Engineer: The target is ferrous iron transport protein A from Cellulomonas, with this sequence: MDPVDPALAGVRAYLSHLDGCEVVVRTLSGREYTGPLSCLLSGNVVFVGPSGAAPCIRIDAVESVLLLRGQPGR

The starting minibinder is: SAEERAIAWIAQALRVLLEEKRRGNPGLGRRAIARKVYQDAKIVIRKMFPEEFRSRRAFRRILRRARRLIDEILDELEEEDR

Analyst: All structures and binding changes here are computed predictions, with nothing measured in the lab.

Engineer: The first round is N25H. The binder's Asn25, in a loop, hydrogen-bonds to the target's Asp2. Is the target predicted to be bound less tightly?

Analyst: No, about equally tightly. Histidine keeps that bond and also rests against Asp2, so it seems to do much the same job. The starting design remains the running best.

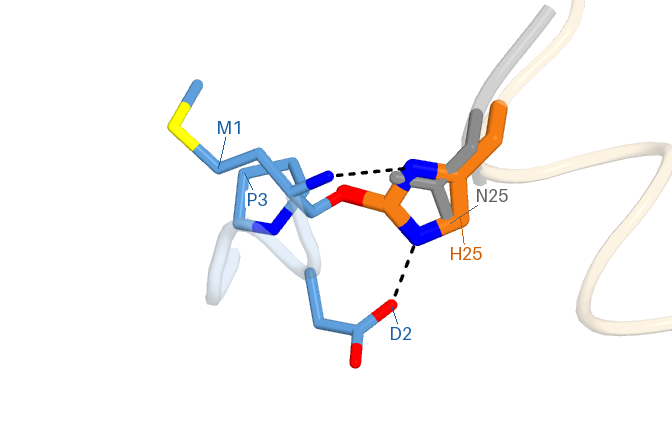
N25H beside the target's Met1, Asp2 and Pro3, with the old side chain gray, the new one orange and target residues blue. These views use one predicted model apiece and draw its polar contacts as dashes; the text goes by what most predictions agree on, which may be fewer bonds.

Engineer: The binder's Met48, in helix 2, lies against the target's Phe47 and makes a backbone hydrogen bond to Ser51. Could M48K give a tighter hold?

Analyst: No, the predicted hold is far looser, and no reliable bound arrangement emerges. A positive charge beside the nonpolar Phe47 ring may be costly to shield from water.

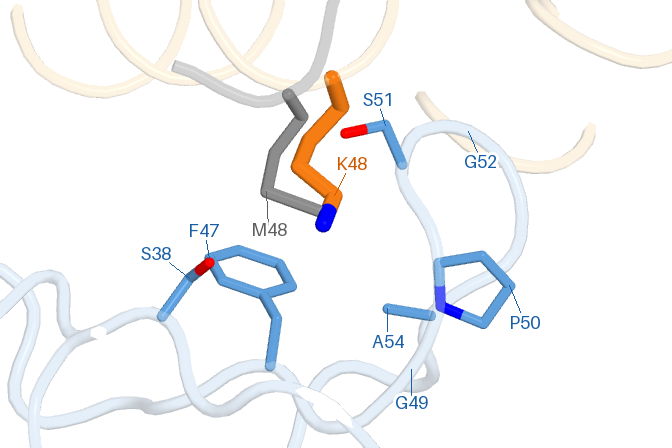
M48K with target residues including Phe47, Ser51 and Gly52.

Engineer: At that same methionine, is binding lost with M48Q?

Analyst: No, the prediction is a gain, making this the running best. Gln48 gives up the Phe47 contact and hydrogen-bonds to the backbone of the target's Gly52. The binder's Val44 also reaches the target's Leu40, though some contacts elsewhere fade. An uncharged polar side chain probably suits the exposed backbone of this target loop.

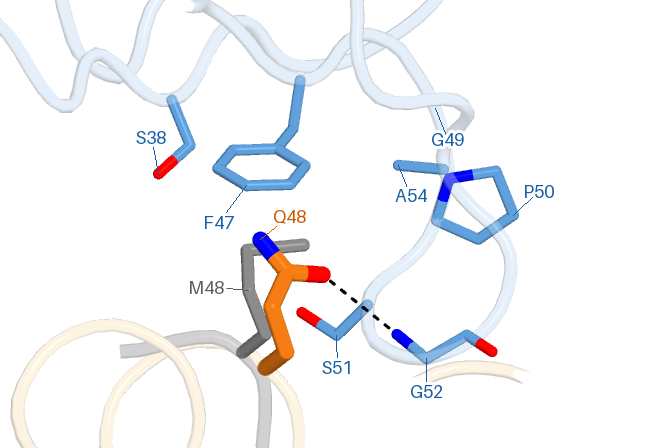
M48Q with target residues including Ser38, Phe47 and Gly52.

Engineer: The binder's Phe49, in the loop after helix 2, rests on the target's Gly52. Would F49T make the binder better?

Analyst: Probably not; it looks worse. Thr49 finds no lasting contact, and neighbouring Gln48 loses a hydrogen bond to Gly52 while gaining one to the target's Ser38. Glycine leaves its backbone open to a flat ring, and threonine is probably too short to cover it.

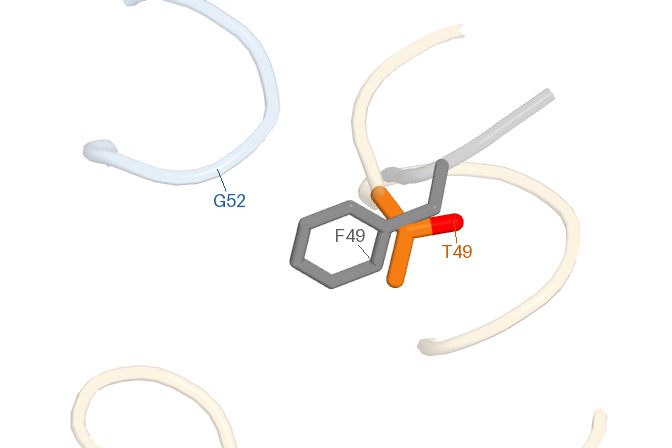
F49T next to the target's Gly52.

Engineer: In the running best, Lys47 on helix 2 only grazes the target's Asp19, Ser38, Cys39 and Ser51. Does K47N weaken predicted binding?

Analyst: No, it looks unaffected. Asn47 just brushes Ser51. Elsewhere, the binder's Lys36 forms a salt bridge with the target's Asp2, and Val44 leaves Leu40. Such glancing contacts presumably give lysine little to lose. We keep Lys47.

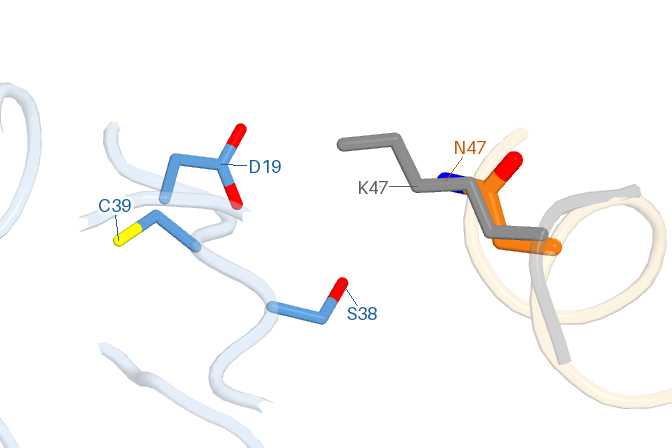
K47N near the target's Asp19, Ser38 and Cys39.

Engineer: Now A13V and G24N together, both in helix 1. Ala13 hardly reaches the target's Phe47, and Gly24 has no stable contact. Can you tell me whether affinity improves?

Analyst: Yes, predicted affinity improves, and both substitutions enter the running best. Val13 fits against the target's Phe47 and Cys56, while Asn24 touches and hydrogen-bonds to its Asp2. Valine plausibly fills a nonpolar gap and asparagine adds a polar contact, but this round cannot divide the credit.

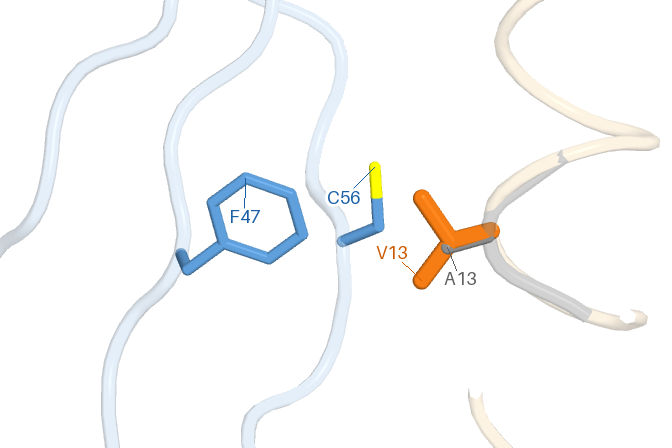
A13V beside the target's Phe47 and Cys56.

Engineer: The binder's Trp9, in helix 1, covers the target's Phe47, Gly52, Ala53 and Ala54, and hydrogen-bonds to the Ala54 backbone. Will the target be bound less tightly after W9Q?

Analyst: No, about as tightly in the prediction. Gln9 loses that packing but hydrogen-bonds to the Gly52 backbone. The binder's Gln48 settles onto Phe47, and its Lys47 and Pro50 engage the target's Ser51, which may compensate. Trp9 stays.

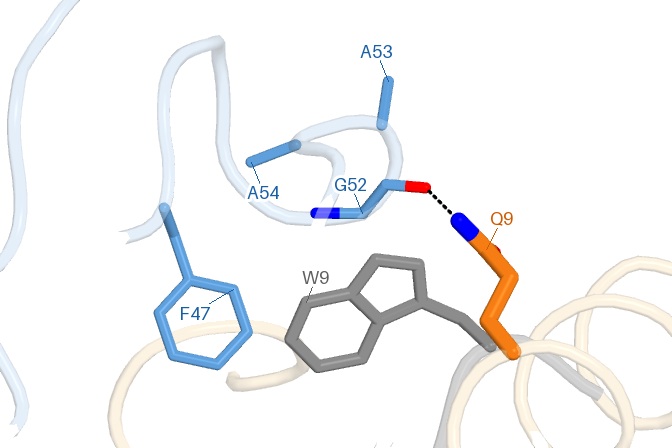
W9Q with the target's Phe47, Gly52, Ala53 and Ala54.

Engineer: The binder's Val13 sits against the target's Phe47 and Cys56. Could V13L tighten the hold?

Analyst: No, the modelled hold is much looser. Leu13 still meets Phe47 but loses Cys56. Leucine is longer and branches farther from the backbone, so it probably fits this space poorly despite being just as nonpolar.

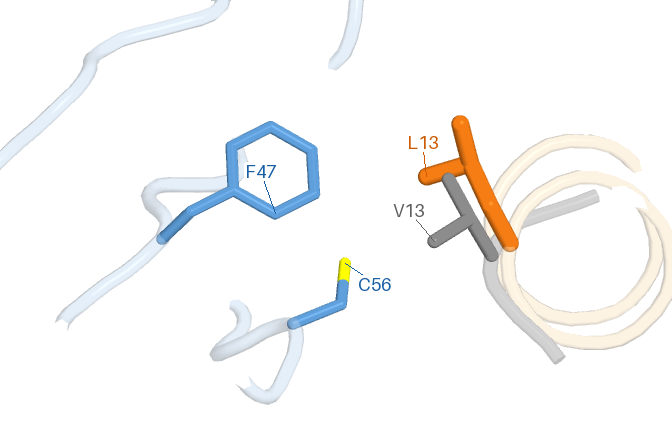
V13L beside the target's Phe47 and Cys56.

Engineer: Next come N24P and I43L. The binder's Asn24 bonds to the target's Asp2, and Ile43, in helix 2, contacts the target's Leu40. Is binding lost?

Analyst: No, it's predicted to be preserved. Pro24 has no persistent contact, while Leu43 still meets Leu40. This suggests that the Asn24 bond is dispensable and that either aliphatic side chain serves at 43, although the two effects could offset each other. Neither is carried forward.

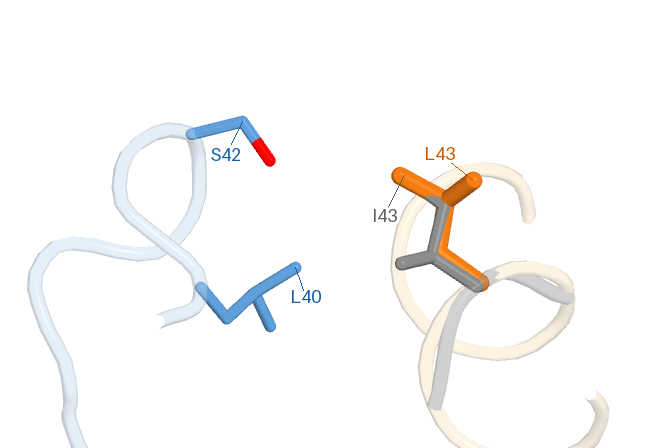
I43L near the target's Leu40 and Ser42.

Engineer: Trp9 spans the target's Phe47 and its Gly52 to Ala54 loop, and Val13 meets Phe47 and Cys56. Would W9F with V13G make the binder better?

Analyst: Probably not; it looks far worse. Phe9 covers the same residues without the hydrogen bond to Ala54, and Gly13 scarcely reaches Cys56. Glycine leaves a gap and tends to destabilize helices. Since glutamine is tolerated at 9, I suspect V13G, but neither substitution is tested alone.

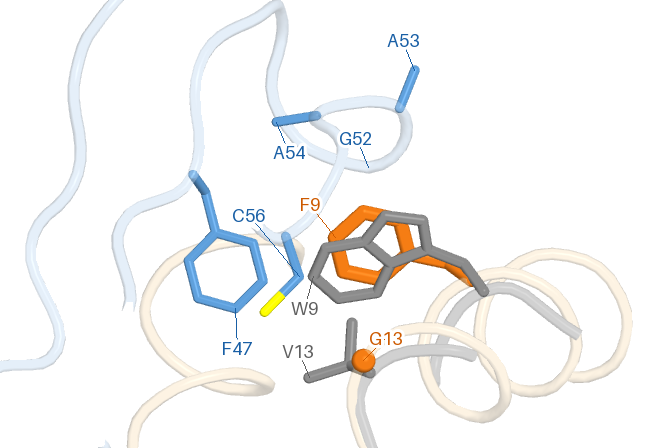
W9F and V13G with the target's Phe47, Gly52, Ala53, Ala54 and Cys56.

Engineer: The binder's Val44, in helix 2, presses on the target's Phe47. Does V44D weaken binding?

Analyst: Yes, severely in the prediction, which no longer places the binder with confidence. Aspartate would put a negative charge against an aromatic face, likely giving up its water without gaining a polar partner.

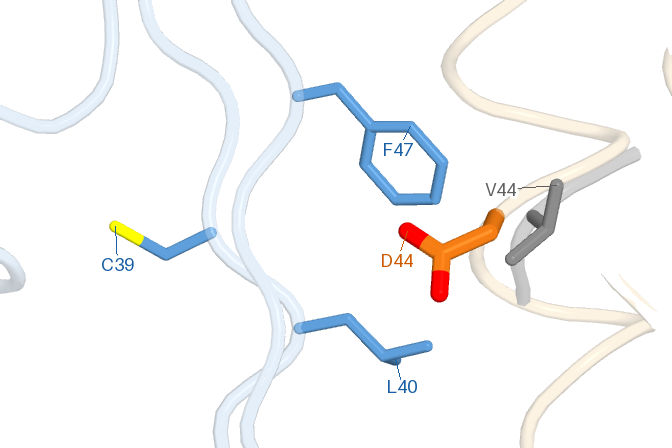
V44D laid onto the earlier design's pose, near the target's Cys39, Leu40 and Phe47.

Engineer: The binder's Arg68, in helix 3, makes no regular contact with the target. I'd like to know whether R68G improves affinity.

Analyst: No, computed affinity is steady. Gly68 makes no contact either, and the position is probably too remote to matter much. The running best is unchanged.

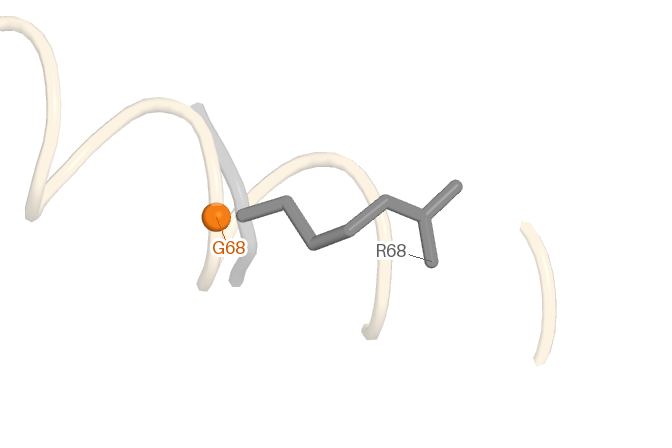
R68G, with no target residue close enough to draw.

Engineer: Consider W9N with K47S. Trp9 lies over the target's Phe47 and the loop around Ala53. The binder's Lys47 now forms a salt bridge with the target's Asp19 and bonds to the Cys39 backbone. Will the target be bound less tightly?

Analyst: Yes, far less tightly, as modelled. Asn9 only skims the target's Gly52, and Ser47 makes a backbone hydrogen bond to Ser51. Asparagine may be too short to bond as glutamine does, or weakening both positions at once may be too much. The blame cannot be separated.

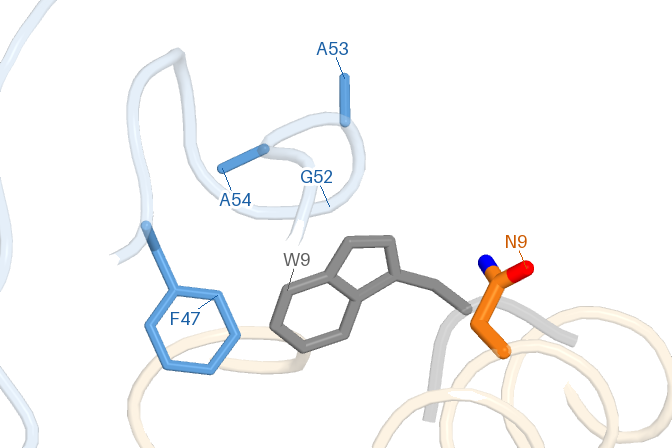
W9N with the target's Phe47, Gly52, Ala53 and Ala54.

Engineer: The binder's Leu17, in helix 1, nestles against the target's Leu40, Gly43 and Val45. Could L17Y give a tighter hold?

Analyst: No, a much looser one is predicted. Tyr17 touches the same residues, but on helix 2 the binder's Asp40 loses packing with the target's Ser42, Ile43 with Leu40, and Gln48 its bond to Ser38. The bulky ring may prop that helix away from the target.

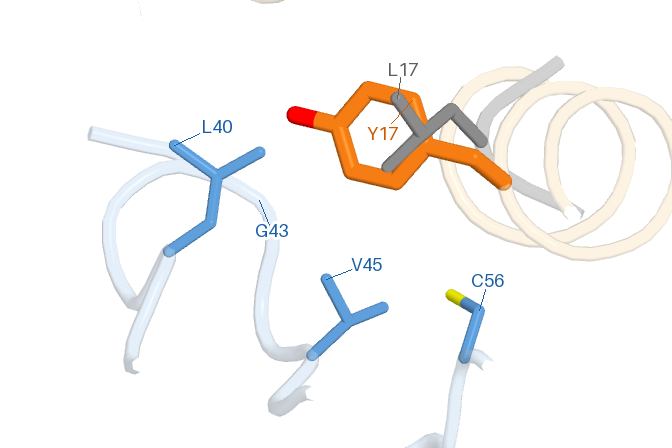
L17Y among the target's Leu40, Gly43, Val45 and Cys56.

Engineer: The binder's Ala2, at the start of helix 1, has no settled target contact. Is binding lost with A2R?

Analyst: No, predicted binding gains, and this becomes the running best. Arg2 has no settled contact either, so the contacts don't explain the improvement.

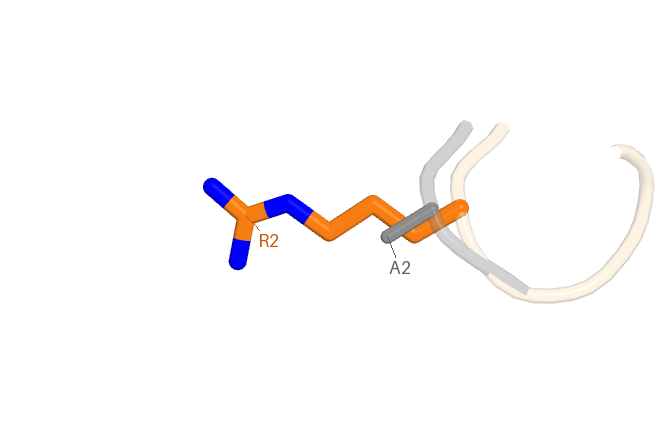
A2R, with no target residue near enough to show.

Engineer: The binder's Gln48 now hydrogen-bonds to the target's Ser38, Ser51 and Gly52. Would Q48S make the binder better?

Analyst: Probably not; it looks unchanged. Ser48 keeps only the backbone bond to Ser51, and the binder's Asn25 loses its bond to Asp2. Being uncharged and polar may therefore matter more here than glutamine's particular bonds. Gln48 is retained.

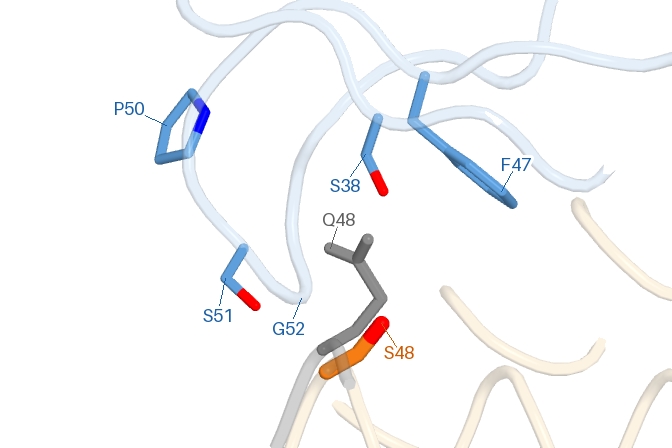
Q48S with target residues including Ser38, Ser51 and Gly52.

Engineer: The binder's Val44 currently touches both Leu40 and Phe47 on the target. Does V44Y weaken binding?

Analyst: Yes, the predicted loss is large. Tyr44 keeps Phe47 but misses Leu40, and the binder's Trp9 comes off Phe47. The ring probably crowds its neighbours. Taken with V44D, this points to a site for a compact, nonpolar side chain.

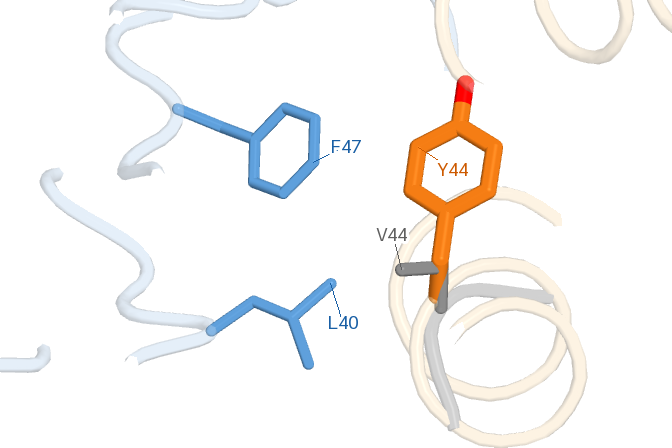
V44Y beside the target's Leu40 and Phe47.

Engineer: Take L17A with E20D, both in helix 1. Leu17 contacts the target's Leu40, Gly43 and Val45. Glu20 lies along the target's Arg58 and forms a salt bridge with it, close to the like-charged Asp60. Does the pair improve affinity?

Analyst: No, predicted affinity drops sharply, leaving no dependable pose. Alanine would vacate a nonpolar patch, and the shorter aspartate might struggle to reach Arg58. Either or both could be responsible.

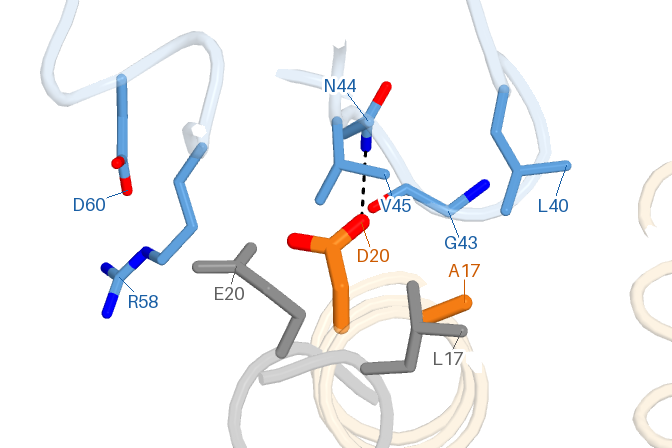
L17A and E20D with target residues including Leu40, Val45, Arg58 and Asp60.

Engineer: Which design is best overall?

Analyst: The one carrying A2R, A13V, G24N and M48Q. It is predicted to bind far better than the start, with a confidently modelled interface. Its sequence is: SREERAIAWIAQVLRVLLEEKRRNNPGLGRRAIARKVYQDAKIVIRKQFPEEFRSRRAFRRILRRARRLIDEILDELEEEDR

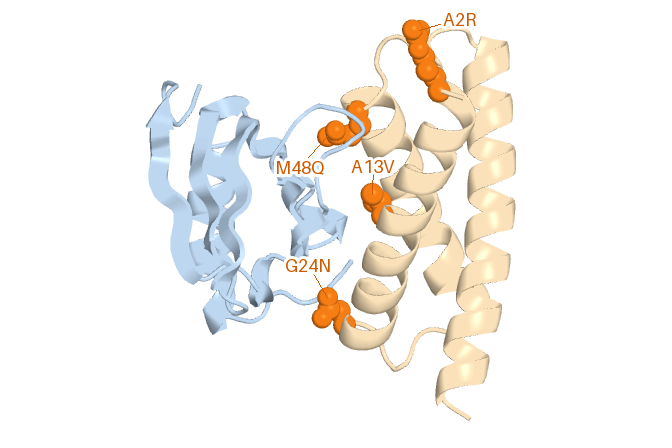
The final complex, with the target pale blue, the binder pale orange and side chains that differ from the start as orange spheres.

Engineer: What does this target want from a binder?

Analyst: The predictions favor closely fitted nonpolar side chains over the target's Leu40, Val45, Phe47 and Cys56. On the binder, that means valine at 13, leucine at 17 and valine at 44, supported by Val16 and by isoleucine or leucine at 43.

Along the target's Ser51 to Ala54 loop, they favor phenylalanine over threonine at binder position 49, uncharged glutamine or serine at 48, and tryptophan at 9, where glutamine also serves.

Around the edge, the modelled binder pairs Glu20 with the target's Arg58, Arg23 with Asp60 and Lys21 with Asp2, though none of these is tested alone. Binder positions 24, 25, 47 and 68 look more forgiving, and Arg2 is favored for no evident reason.

The predictions argue against added bulk at 13, 17 or 44, and against charge beside the target's Phe47, as with Asp44 or Lys48. Shrinking 13 or 17 also looks risky, though that evidence comes only from paired substitutions.